Side-chain changes in an antibody Fv directed at a PqqD family protein

A strand tyrosine, able both to hydrogen-bond and to offer a flat ring, marked the site on the target, a PqqD family protein from Eubacteriales. The site also held hydrophobic and charged strand residues, the N-terminal loop and part of a helix. All structures and outcomes were computed predictions, and none was measured in a laboratory.

Target sequence: MHMPNCFYIDGVKSLIFRQEENCYITFDPINLEFIRLNYIGAEILYCISLNMSYDKMVDYFIEKYCIESDIVKKDIIQFLDGYSCNVLIQEKLSELNFNTILGINI

Starting Fv: VH: QVQLVQSGAEVKKPGASVKVSCKASGYTFTDFLIHWVRQAPGQRLEWMGDIFPLVDLIGYNQKFKGRVTITRDTSASTAYMELSSLRSEDTAVYYCARQELRSLDSWGQGTLVTVSS VL: DIVMTQSPLSLPVTPGEPASISCRSRQSDDDDNLDQYLAWYLQKPGQSPQLLIYKASNRFSGVPDRFSGSGSGTDFTLKISRVEAEDVGVYYCFQSFQIPYTFGGGTKLEIK

The two are predicted to dock like this:
């Protein structure tokens, strides 16, 4: 799966992600600053824009990058917890079964 | 409602430049991408580039290779496209269009640019 | 560059007949989710283009239900169940997945 030059997370009109070289640029409307996302962070958000569930996303990253499941799961959770605009996509994360993982006790 | 109103037709000589304006109304200008698309007589539509006005992020079609410059004035809710070093094959109708729903949902009326000696 | 190829180039139709227009992408992979960035436009004579279908299959607001889009991967289809006189014009598919974004060559629909 290749990434588009520009992608959007549905239902949040100000979350636009635009490729610049090997990264993606987005605007953080909460902190009023630009965020530069590395390719993997942008790819996680792109999968969310495609309505990919947590389980499906884990399987996707395992297959594409040949990485162990535990490492993939940790990296997804760590990125989303650190993404400053995650509150703006909370409803979508809930629909895609990320709330169970982000708030988990396992 | 959403409207994109473009500047009027232009006649230019080869080697000159043209700057087409696209004034937006009926929505928050900075929230949506503006695309520039042209159509030479009898030809298909051709994408030239786009801009995200909020943060001045621009994408270009490399076919135009530095001849096209896309800008905006957020205080005037206006996007601009400037094409330099004009050739006769640049004779076309130039459109601006707003992007919503990952598609160009609203189009300007078009601006005819004629390049002739 | 992703190349969009349409067929047929010309489509004469008797009013009330169905119409079908094909659009195929080249230089893209089947798993690129191109359908999420695939749109159909109608350009009526002397007018600006107008959006018909977005995300391959979703009708834009105000578009009659006789228009439908389908397809995924690299193959896409626009169908008109019963062509009306007002449907005359040139139909374009468009991909906004990879720069440069590209239109198909167009399909001119005409009434016999």
């Amino acid at each position: 799966m290749h990434m588009p030059n520009c992608f959007y997370i549905d239902g949040v009109k100000s979350l636009i992600f635009r490729q610049e070289e090997n990264c993606y640029i987005t605007f953080d409307p909460i902190n009023l600053e630009f965020i530069r996302l590395n390719y993997i962070g942008a790819e996680i958000l792109y999968c969310i824009s495609l309505n990919m569930s947590y389980d499906k996303m884990v399987d996707y990253f395992i297959e594409k990058y040949c990485i162990e499941s535990d490492i993939v799961k940790k990296d997804i959770i760590q990125f989303l917890d650190g993404y400053s605009c995650n509150v703006l996509i909370q409803e979508k994360l809930s629909e895609l079964n990320f709330n169970t993982i982000l708030g988990i006790n396992i | 409602q959403v409207q994109l109103v473009q500047s009027g037709a232009e006649v230019k000589k080869p080697g000159a430049s043209v700057k087409v304006s696209c004034k937006a109304s009926g929505y928050t200008f900075t929230d949506f991408l503006i695309h520039w698309v042209r159509q030479a007589p009898g030809q298909r539509l051709e994408w030239m580039g786009d801009i995200f006005p909020l943060v001045d992020l621009i994408g270009y079609n490399q076919k135009f290779k530095g001849r096209v410059t896309i800008t905006r004035d957020t205080s005037a809710s206006t996007a601009y496209m400037e094409l330099s070093s004009l050739r006769s094959e640049d004779t076309a109708v130039y459109y601006c269009a707003r992007q919503e729903l990952r598609s160009l949902d609203s189009w300007g009326q078009g601006t005819l640019v004629t390049v002739s000696s | 560059d992703i190349v969009m190829t349409q067929s047929p180039l010309s489509l004469p139709v008797t009013p009330g007949e169905p119409a079908s227009i094909s659009c195929r992408s080249r230089q893209s992979d089947d798993d690129d989710n191109l359908d999420q960035y695939l749109a159909w436009y109608l350009q009526k004579p002397g007018q600006s283009p107008q959006l018909l279908i977005y995300k391959a299959s979703n009708r834009f607001s105000g578009v009659p239900d006789r228009f439908s889009g389908s397809g995924s991967g690299t193959d896409f289809t626009l169908k008109i169940s019963r062509v009306e006189a007002e449907d005359v014009g040139v139909y374009y598919c468009f991909q906004s997945f990879q720069i440069p974004y590209t239109f198909g060559g167009g399909t001119k629909l005409e009434i016999k």

Binder residues carry the prefix HC (heavy chain) or LC (light chain) and are numbered sequentially along each chain. Unprefixed residues belong to the target. In the starting model, the third HC loop met the tyrosine, Tyr8, while the other HC loops covered Lys13, Ile16, Arg18, Ile25, Phe27 and Phe34. The LC held the N-terminal loop and reached Tyr46 and Leu50 on the helix. Each round was built on and compared with the reference, the best design up to that point.

Round 1. HC glutamine 99 was changed to aspartate and LC aspartate 31 to tyrosine. The glutamine had lain against Tyr8 and hydrogen-bonded to it, and the LC aspartate had bonded to the Met1 backbone. The binder was now predicted to bind more readily and became the reference. HC Asp99 only grazed Tyr8, HC Leu101 settled against Tyr8 and Asp10, and LC Tyr31 rested on His2. Closer packing may have outweighed the lost hydrogen bonds.

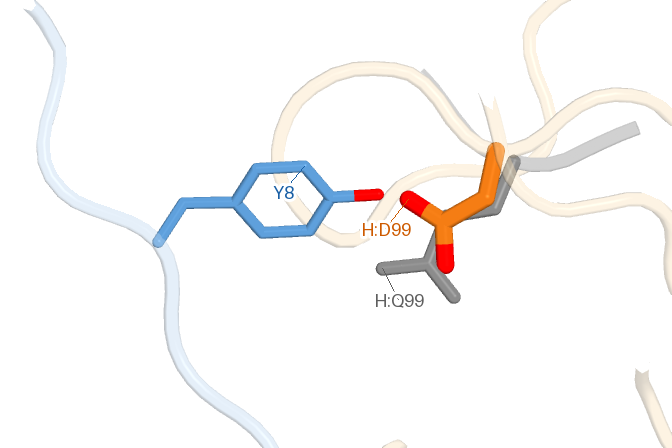
HC glutamine 99 to aspartate beside Tyr8, with the old side chain gray, the new one orange and the target blue. Here and below, any dashes link polar atoms that lie close in one sampled model; some don't hold up in repeat predictions, and the text doesn't count them.

Round 2. HC valine 55, which touched Phe27 and Phe34, was changed to isoleucine, and HC leucine 101, which touched Tyr8 and Asp10, to arginine. The pair was predicted to be beneficial for binding and was carried forward. HC Ile55 lay against Ile25 and Phe34, while HC Arg101 stayed on Tyr8 and formed a salt bridge with Asp10. Charge pairing, a better-filled hydrophobic patch or both may have helped.

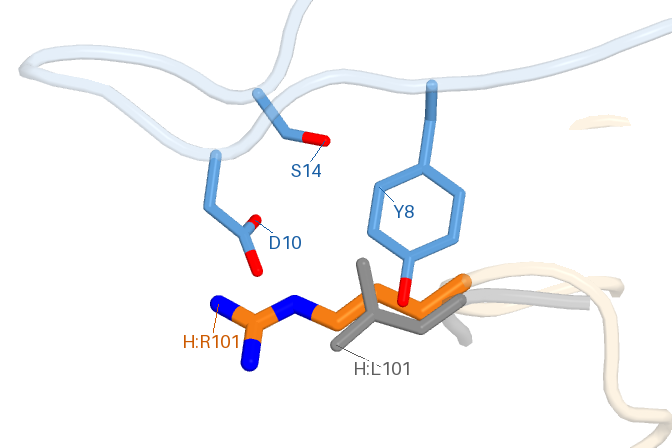
HC leucine 101 to arginine, with Tyr8, Asp10 and Ser14.

Round 3. HC glycine 59, at the fringe of Arg18, was changed to glutamate, and HC arginine 101, the partner of Tyr8 and Asp10, to histidine. This seemed to diminish predicted affinity, and the reference stood. HC His101 hydrogen-bonded to Asp10 and Ser14 but gave up the salt bridge and the Tyr8 contact. HC Glu59 only brushed Arg18 and Gln19, probably offering little compensation.

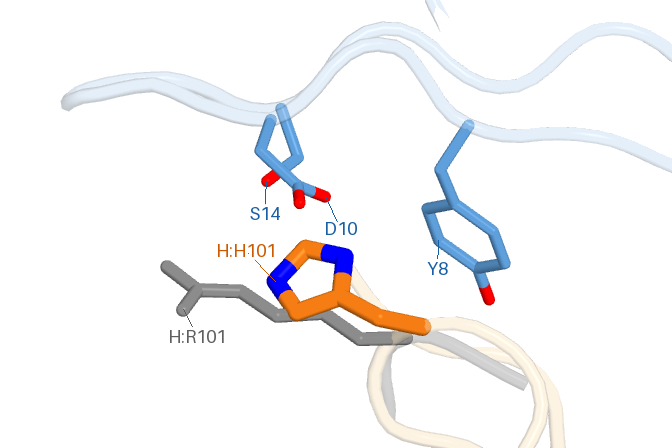
HC arginine 101 to histidine, with Tyr8, Asp10 and Ser14.

Round 4. HC isoleucine 55, on Ile25 and Phe34, was returned to valine, and LC phenylalanine 97 was changed to tryptophan. The phenylalanine had covered His2, Met3 and Pro4 and shared a backbone hydrogen bond with Asn5. The variant was expected to bind less readily and was dropped. LC Trp97 kept those contacts, but LC Asp30 and LC Tyr31 lost His2, suggesting that the larger ring displaced their loop. HC Val55 also exchanged Ile25 for Phe27.

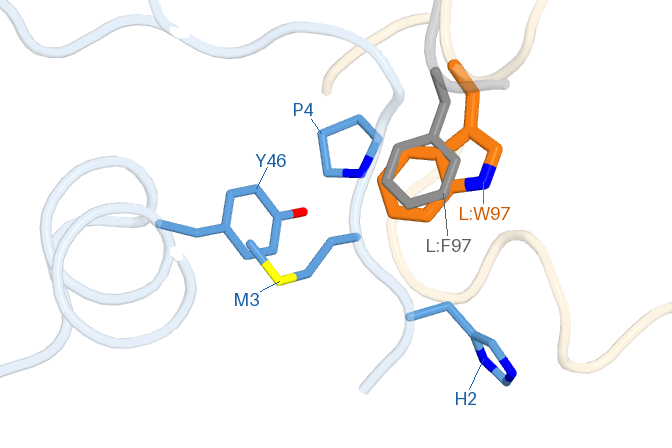
LC phenylalanine 97 to tryptophan, with His2, Met3, Pro4 and Tyr46.

Round 5. HC aspartate 50, salt-bridged to Arg18, was changed to glutamine, and HC leucine 57, against Arg18 and Ile25, to tryptophan. Applied to the reference, the changes were predicted to be strongly detrimental and were discarded. The complex could not be modelled reliably, so the new contacts were unknown. Removing a countercharge while crowding Arg18 was one possible cause.

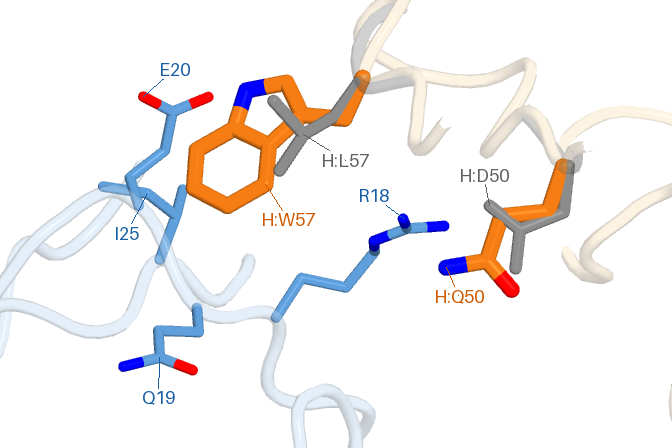
HC leucine 57 to tryptophan and HC aspartate 50 to glutamine, laid onto the reference pose beside Arg18, Gln19, Glu20 and Ile25.

Round 6. HC aspartate 31, salt-bridged to Lys13, was changed to valine, and HC arginine 102, against Cys6 and Tyr8, to phenylalanine. Modelled affinity appeared to fall, and neither change was kept. HC Phe102 retained its neighbours and added Phe7, whereas HC Val31 made no lasting contact. The added aromatic contact may not have repaid the loss of the salt bridge and of the LC Lys55 hydrogen bond to Tyr8.

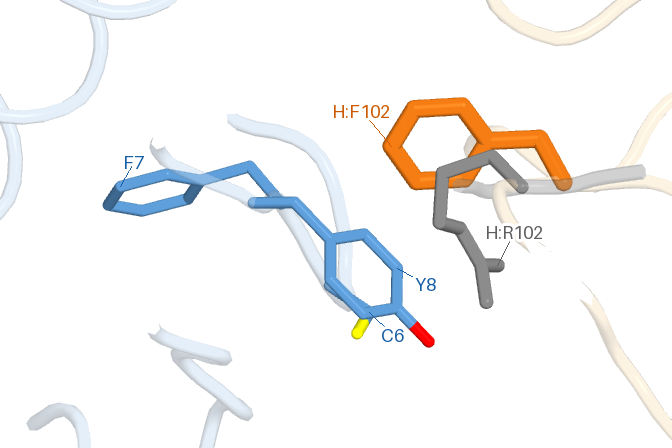
HC arginine 102 to phenylalanine, with Cys6, Phe7 and Tyr8.

Round 7. LC phenylalanine 97, over His2 to Pro4, was changed to tyrosine, and LC isoleucine 99 to asparagine. The isoleucine had leaned on Asn5 and bonded to it through the backbone. The binder was now predicted to bind far less readily, so the reference remained. LC Tyr97 bonded to the His2 backbone but left Met3, and LC Asn99 scarcely reached Asn5. This loop seemed to prefer nonpolar cover at these positions.

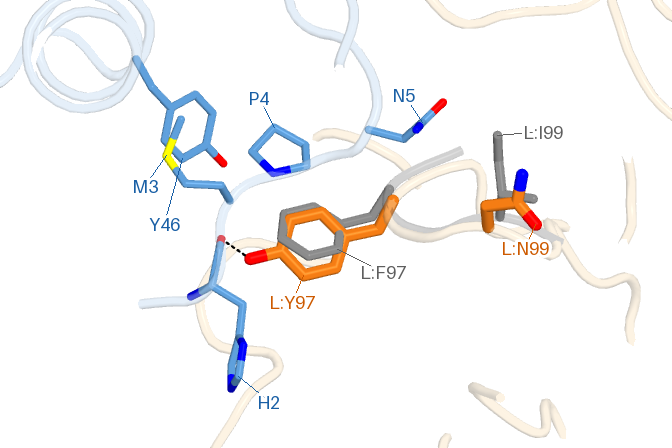
LC phenylalanine 97 to tyrosine and LC isoleucine 99 to asparagine, with His2, Met3, Pro4 and Asn5.

Round 8. HC phenylalanine 52, on Ile16, was changed to aspartate, and HC isoleucine 55, on Ile25 and Phe34, to phenylalanine. The combination was computed to be detrimental to binding and was set aside. HC Phe55 additionally reached Thr26 and Phe27, but HC Asp52 merely skirted Arg18, and HC Leu33 also left Ile16. Uncovering that hydrophobic residue without gaining a salt bridge may have been the cost.

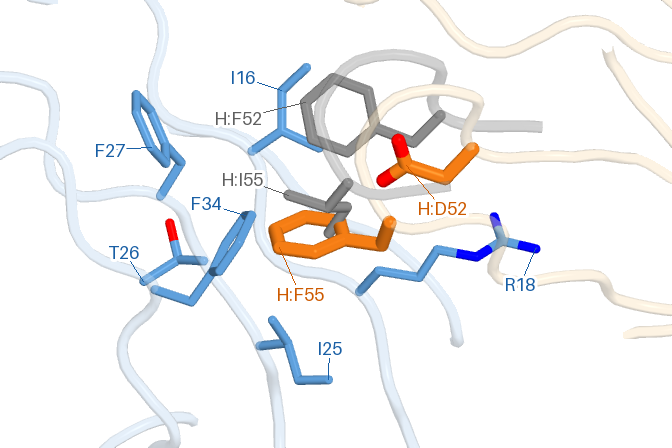
HC isoleucine 55 to phenylalanine and HC phenylalanine 52 to aspartate, with Ile16, Arg18, Ile25, Phe27 and Phe34.

Round 9. HC leucine 54, on Phe27, was changed to valine, and HC aspartate 56, which had no persistent contact, to glycine. The changes seemed to enhance predicted affinity, and both entered the reference. HC Val54 still met Phe27 and HC Gly56 remained free of the target, so the contacts did not explain the gain. Glycine may have eased the turn of the loop.

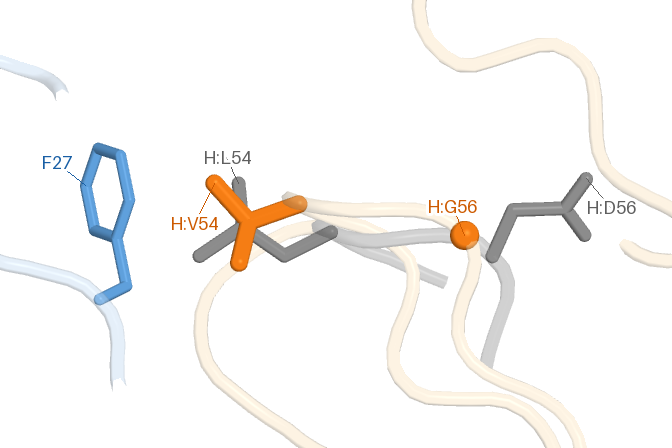
HC leucine 54 to valine and HC aspartate 56 to glycine, with Phe27.

Round 10. HC isoleucine 58, marginally in contact with Arg18, was changed to valine, and HC arginine 102, against Cys6 and Tyr8, to glutamine. The variant was expected to bind less readily and was not retained. HC Val58 stayed peripheral, HC Gln102 kept Tyr8 but lost Cys6, and HC Leu57 left Ile25. Glutamine was perhaps too short to span the same surface.

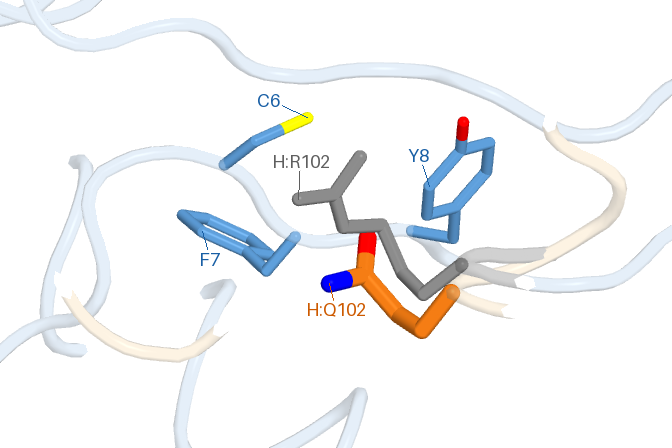
HC arginine 102 to glutamine, with Cys6, Phe7 and Tyr8.

Round 11. HC isoleucine 58, at the edge of Arg18, was changed to leucine, and LC tyrosine 37, against Pro4 and Tyr46, to valine. Together they were predicted to harm binding, and the reference stood. HC Leu58 remained marginal, while LC Val37 had no stable partner. A small side chain probably could not bridge the target's loop and helix as the ring had.

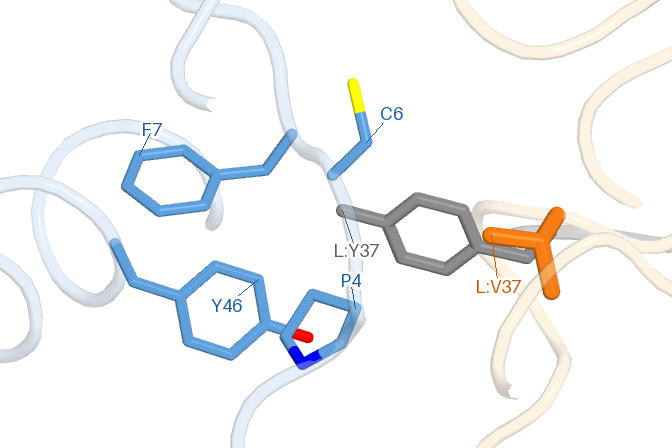
LC tyrosine 37 to valine, with Pro4, Cys6, Phe7 and Tyr46.

Round 12. HC leucine 33, on Ile16, was changed to phenylalanine, and HC arginine 101, on Tyr8 and paired with Asp10, to proline. This seemed to diminish computed affinity greatly and was discarded. HC Phe33 touched Cys6, Ile16 and Arg18, HC Pro101 kept only Tyr8, and HC Ile55 and HC Leu57 came off Ile25. Beyond the lost salt bridge, the added bulk or proline's rigid backbone may have shifted the loops.

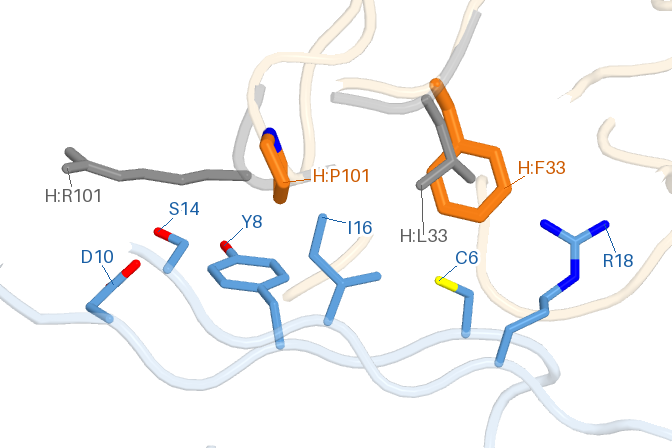
HC leucine 33 to phenylalanine and HC arginine 101 to proline, with Cys6, Tyr8, Asp10, Ile16 and Arg18.

Round 13. HC leucine 33, on Ile16, was changed to aspartate, and HC arginine 101, on Tyr8 and Asp10, to valine. The binder was predicted to bind about as before, and the reference was kept. HC Asp33 took over the Arg18 salt bridge from HC Asp50, and HC Val101 lay against Tyr8 and Ser14. New contacts from HC Phe52 and HC Val54 to Phe34 may have offset losses at Asp10, Lys13 and Ile16.

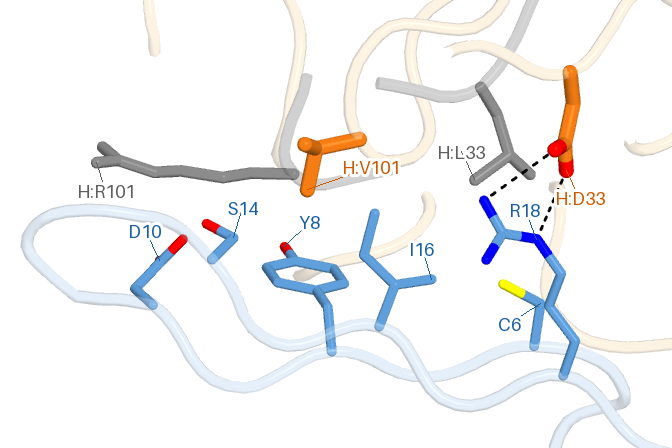
HC arginine 101 to valine and HC leucine 33 to aspartate, with Tyr8, Asp10, Ser14, Ile16 and Arg18.

Round 14. HC arginine 102, against Cys6 and Tyr8, was changed to tryptophan, and LC aspartate 32, which brushed Met1 and His2, to methionine. The pair was predicted to be highly detrimental to binding and was dropped. HC Trp102 exchanged Cys6 for Asp10, and LC Met32 only grazed His2. The Lys13 salt bridge and the LC Tyr37 contact with Tyr46 also disappeared, suggesting that the bulky indole may have unsettled the wider interface.

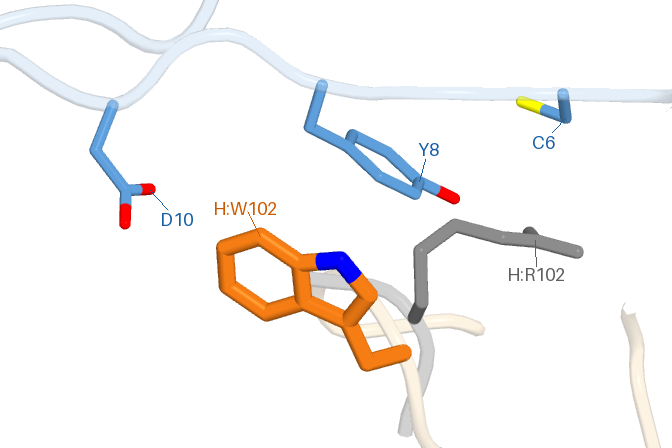
HC arginine 102 to tryptophan, with Cys6, Tyr8 and Asp10.

Round 15. HC isoleucine 58, bordering Arg18, was changed to leucine, and LC phenylalanine 97, over His2 to Pro4, to valine. Modelled affinity appeared to fall sharply, and the reference remained. LC Val97 kept Pro4 and the Asn5 backbone bond but lost His2 and Met3. Since HC Leu58 stayed marginal and had accompanied a milder decline in round 11, the missing ring was the likelier cause.

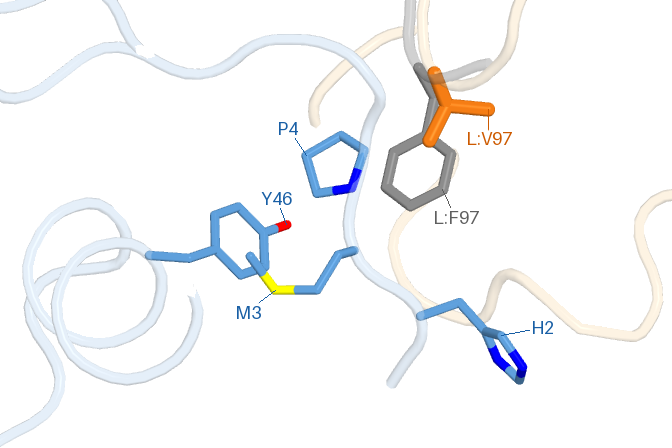
LC phenylalanine 97 to valine, with His2, Met3, Pro4 and Tyr46.

Round 16. HC isoleucine 51, which hardly reached Arg18, was changed to proline, and LC phenylalanine 97, over His2 to Pro4, to leucine. The variant was expected to bind far less readily and was discarded. Its placement on the target was too uncertain to assign contacts. Proline may have distorted the base of the second HC loop, or leucine may have covered too little of the target's N-terminal loop.

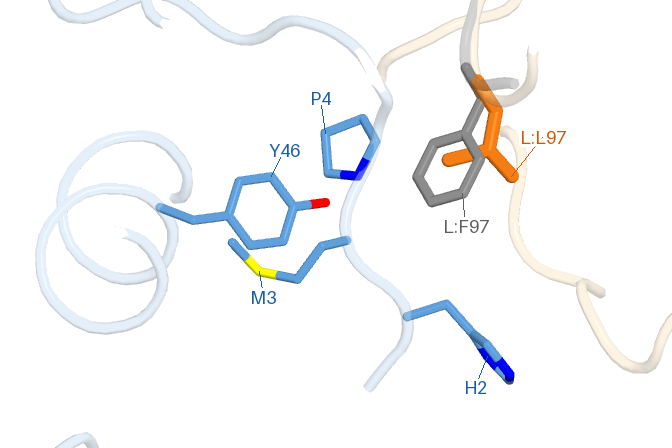
LC phenylalanine 97 to leucine, laid onto the reference pose beside His2, Met3, Pro4 and Tyr46.

Round 17. HC valine 54, on Phe27, was changed to glutamine, and LC phenylalanine 97, over His2 to Pro4, to glycine. These changes were predicted to be severely detrimental to binding and were not kept. HC Gln54 still met Phe27, but LC Gly97 retained only the backbone bond to Asn5. That bond was apparently no substitute for a side chain covering the loop.

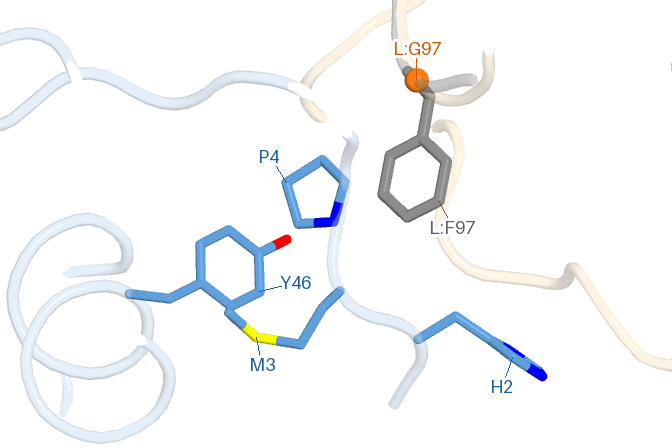
LC phenylalanine 97 to glycine, with His2, Met3, Pro4 and Tyr46.

The best design overall came from round 9 and was predicted to bind far better than the starting Fv. Its new residues were HC Val54, HC Ile55, HC Gly56, HC Asp99, HC Arg101 and LC Tyr31.

Final Fv: VH: QVQLVQSGAEVKKPGASVKVSCKASGYTFTDFLIHWVRQAPGQRLEWMGDIFPVIGLIGYNQKFKGRVTITRDTSASTAYMELSSLRSEDTAVYYCARDERRSLDSWGQGTLVTVSS VL: DIVMTQSPLSLPVTPGEPASISCRSRQSDDYDNLDQYLAWYLQKPGQSPQLLIYKASNRFSGVPDRFSGSGSGTDFTLKISRVEAEDVGVYYCFQSFQIPYTFGGGTKLEIK

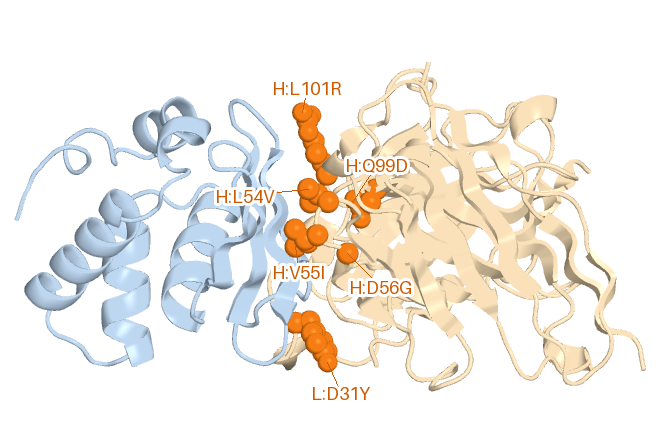
The final complex, with the target pale blue, the binder pale orange and the side chains that differ from the start as orange spheres.

Because changes came in pairs, preferences at single positions remained inferences. At the target's N-terminal loop, the predictions favored LC Phe97, since every variant with a larger, smaller or more polar residue there fared worse. They also favored nonpolar LC Ile99 beside Asn5 and aromatic LC Tyr37 across Pro4 and Tyr46. Around Tyr8 they favored the long, flexible side chains of HC Arg102 and HC Arg101, the latter paired with Asp10, although HC Val101 was tolerated alongside HC Asp33.

Across the other strands, the predictions favored acidic partners for Lys13 and Arg18 (HC Asp31 and HC Asp50), hydrophobic cover for Ile16 (HC Leu33 and HC Phe52), and modest aliphatic side chains at HC 54, 55 and 57 over Ile25, Phe27 and Phe34. They disfavored prolines at HC 51 and 101, tryptophans at positions already in contact, and the removal of a salt bridge or hydrophobic contact without adequate compensation.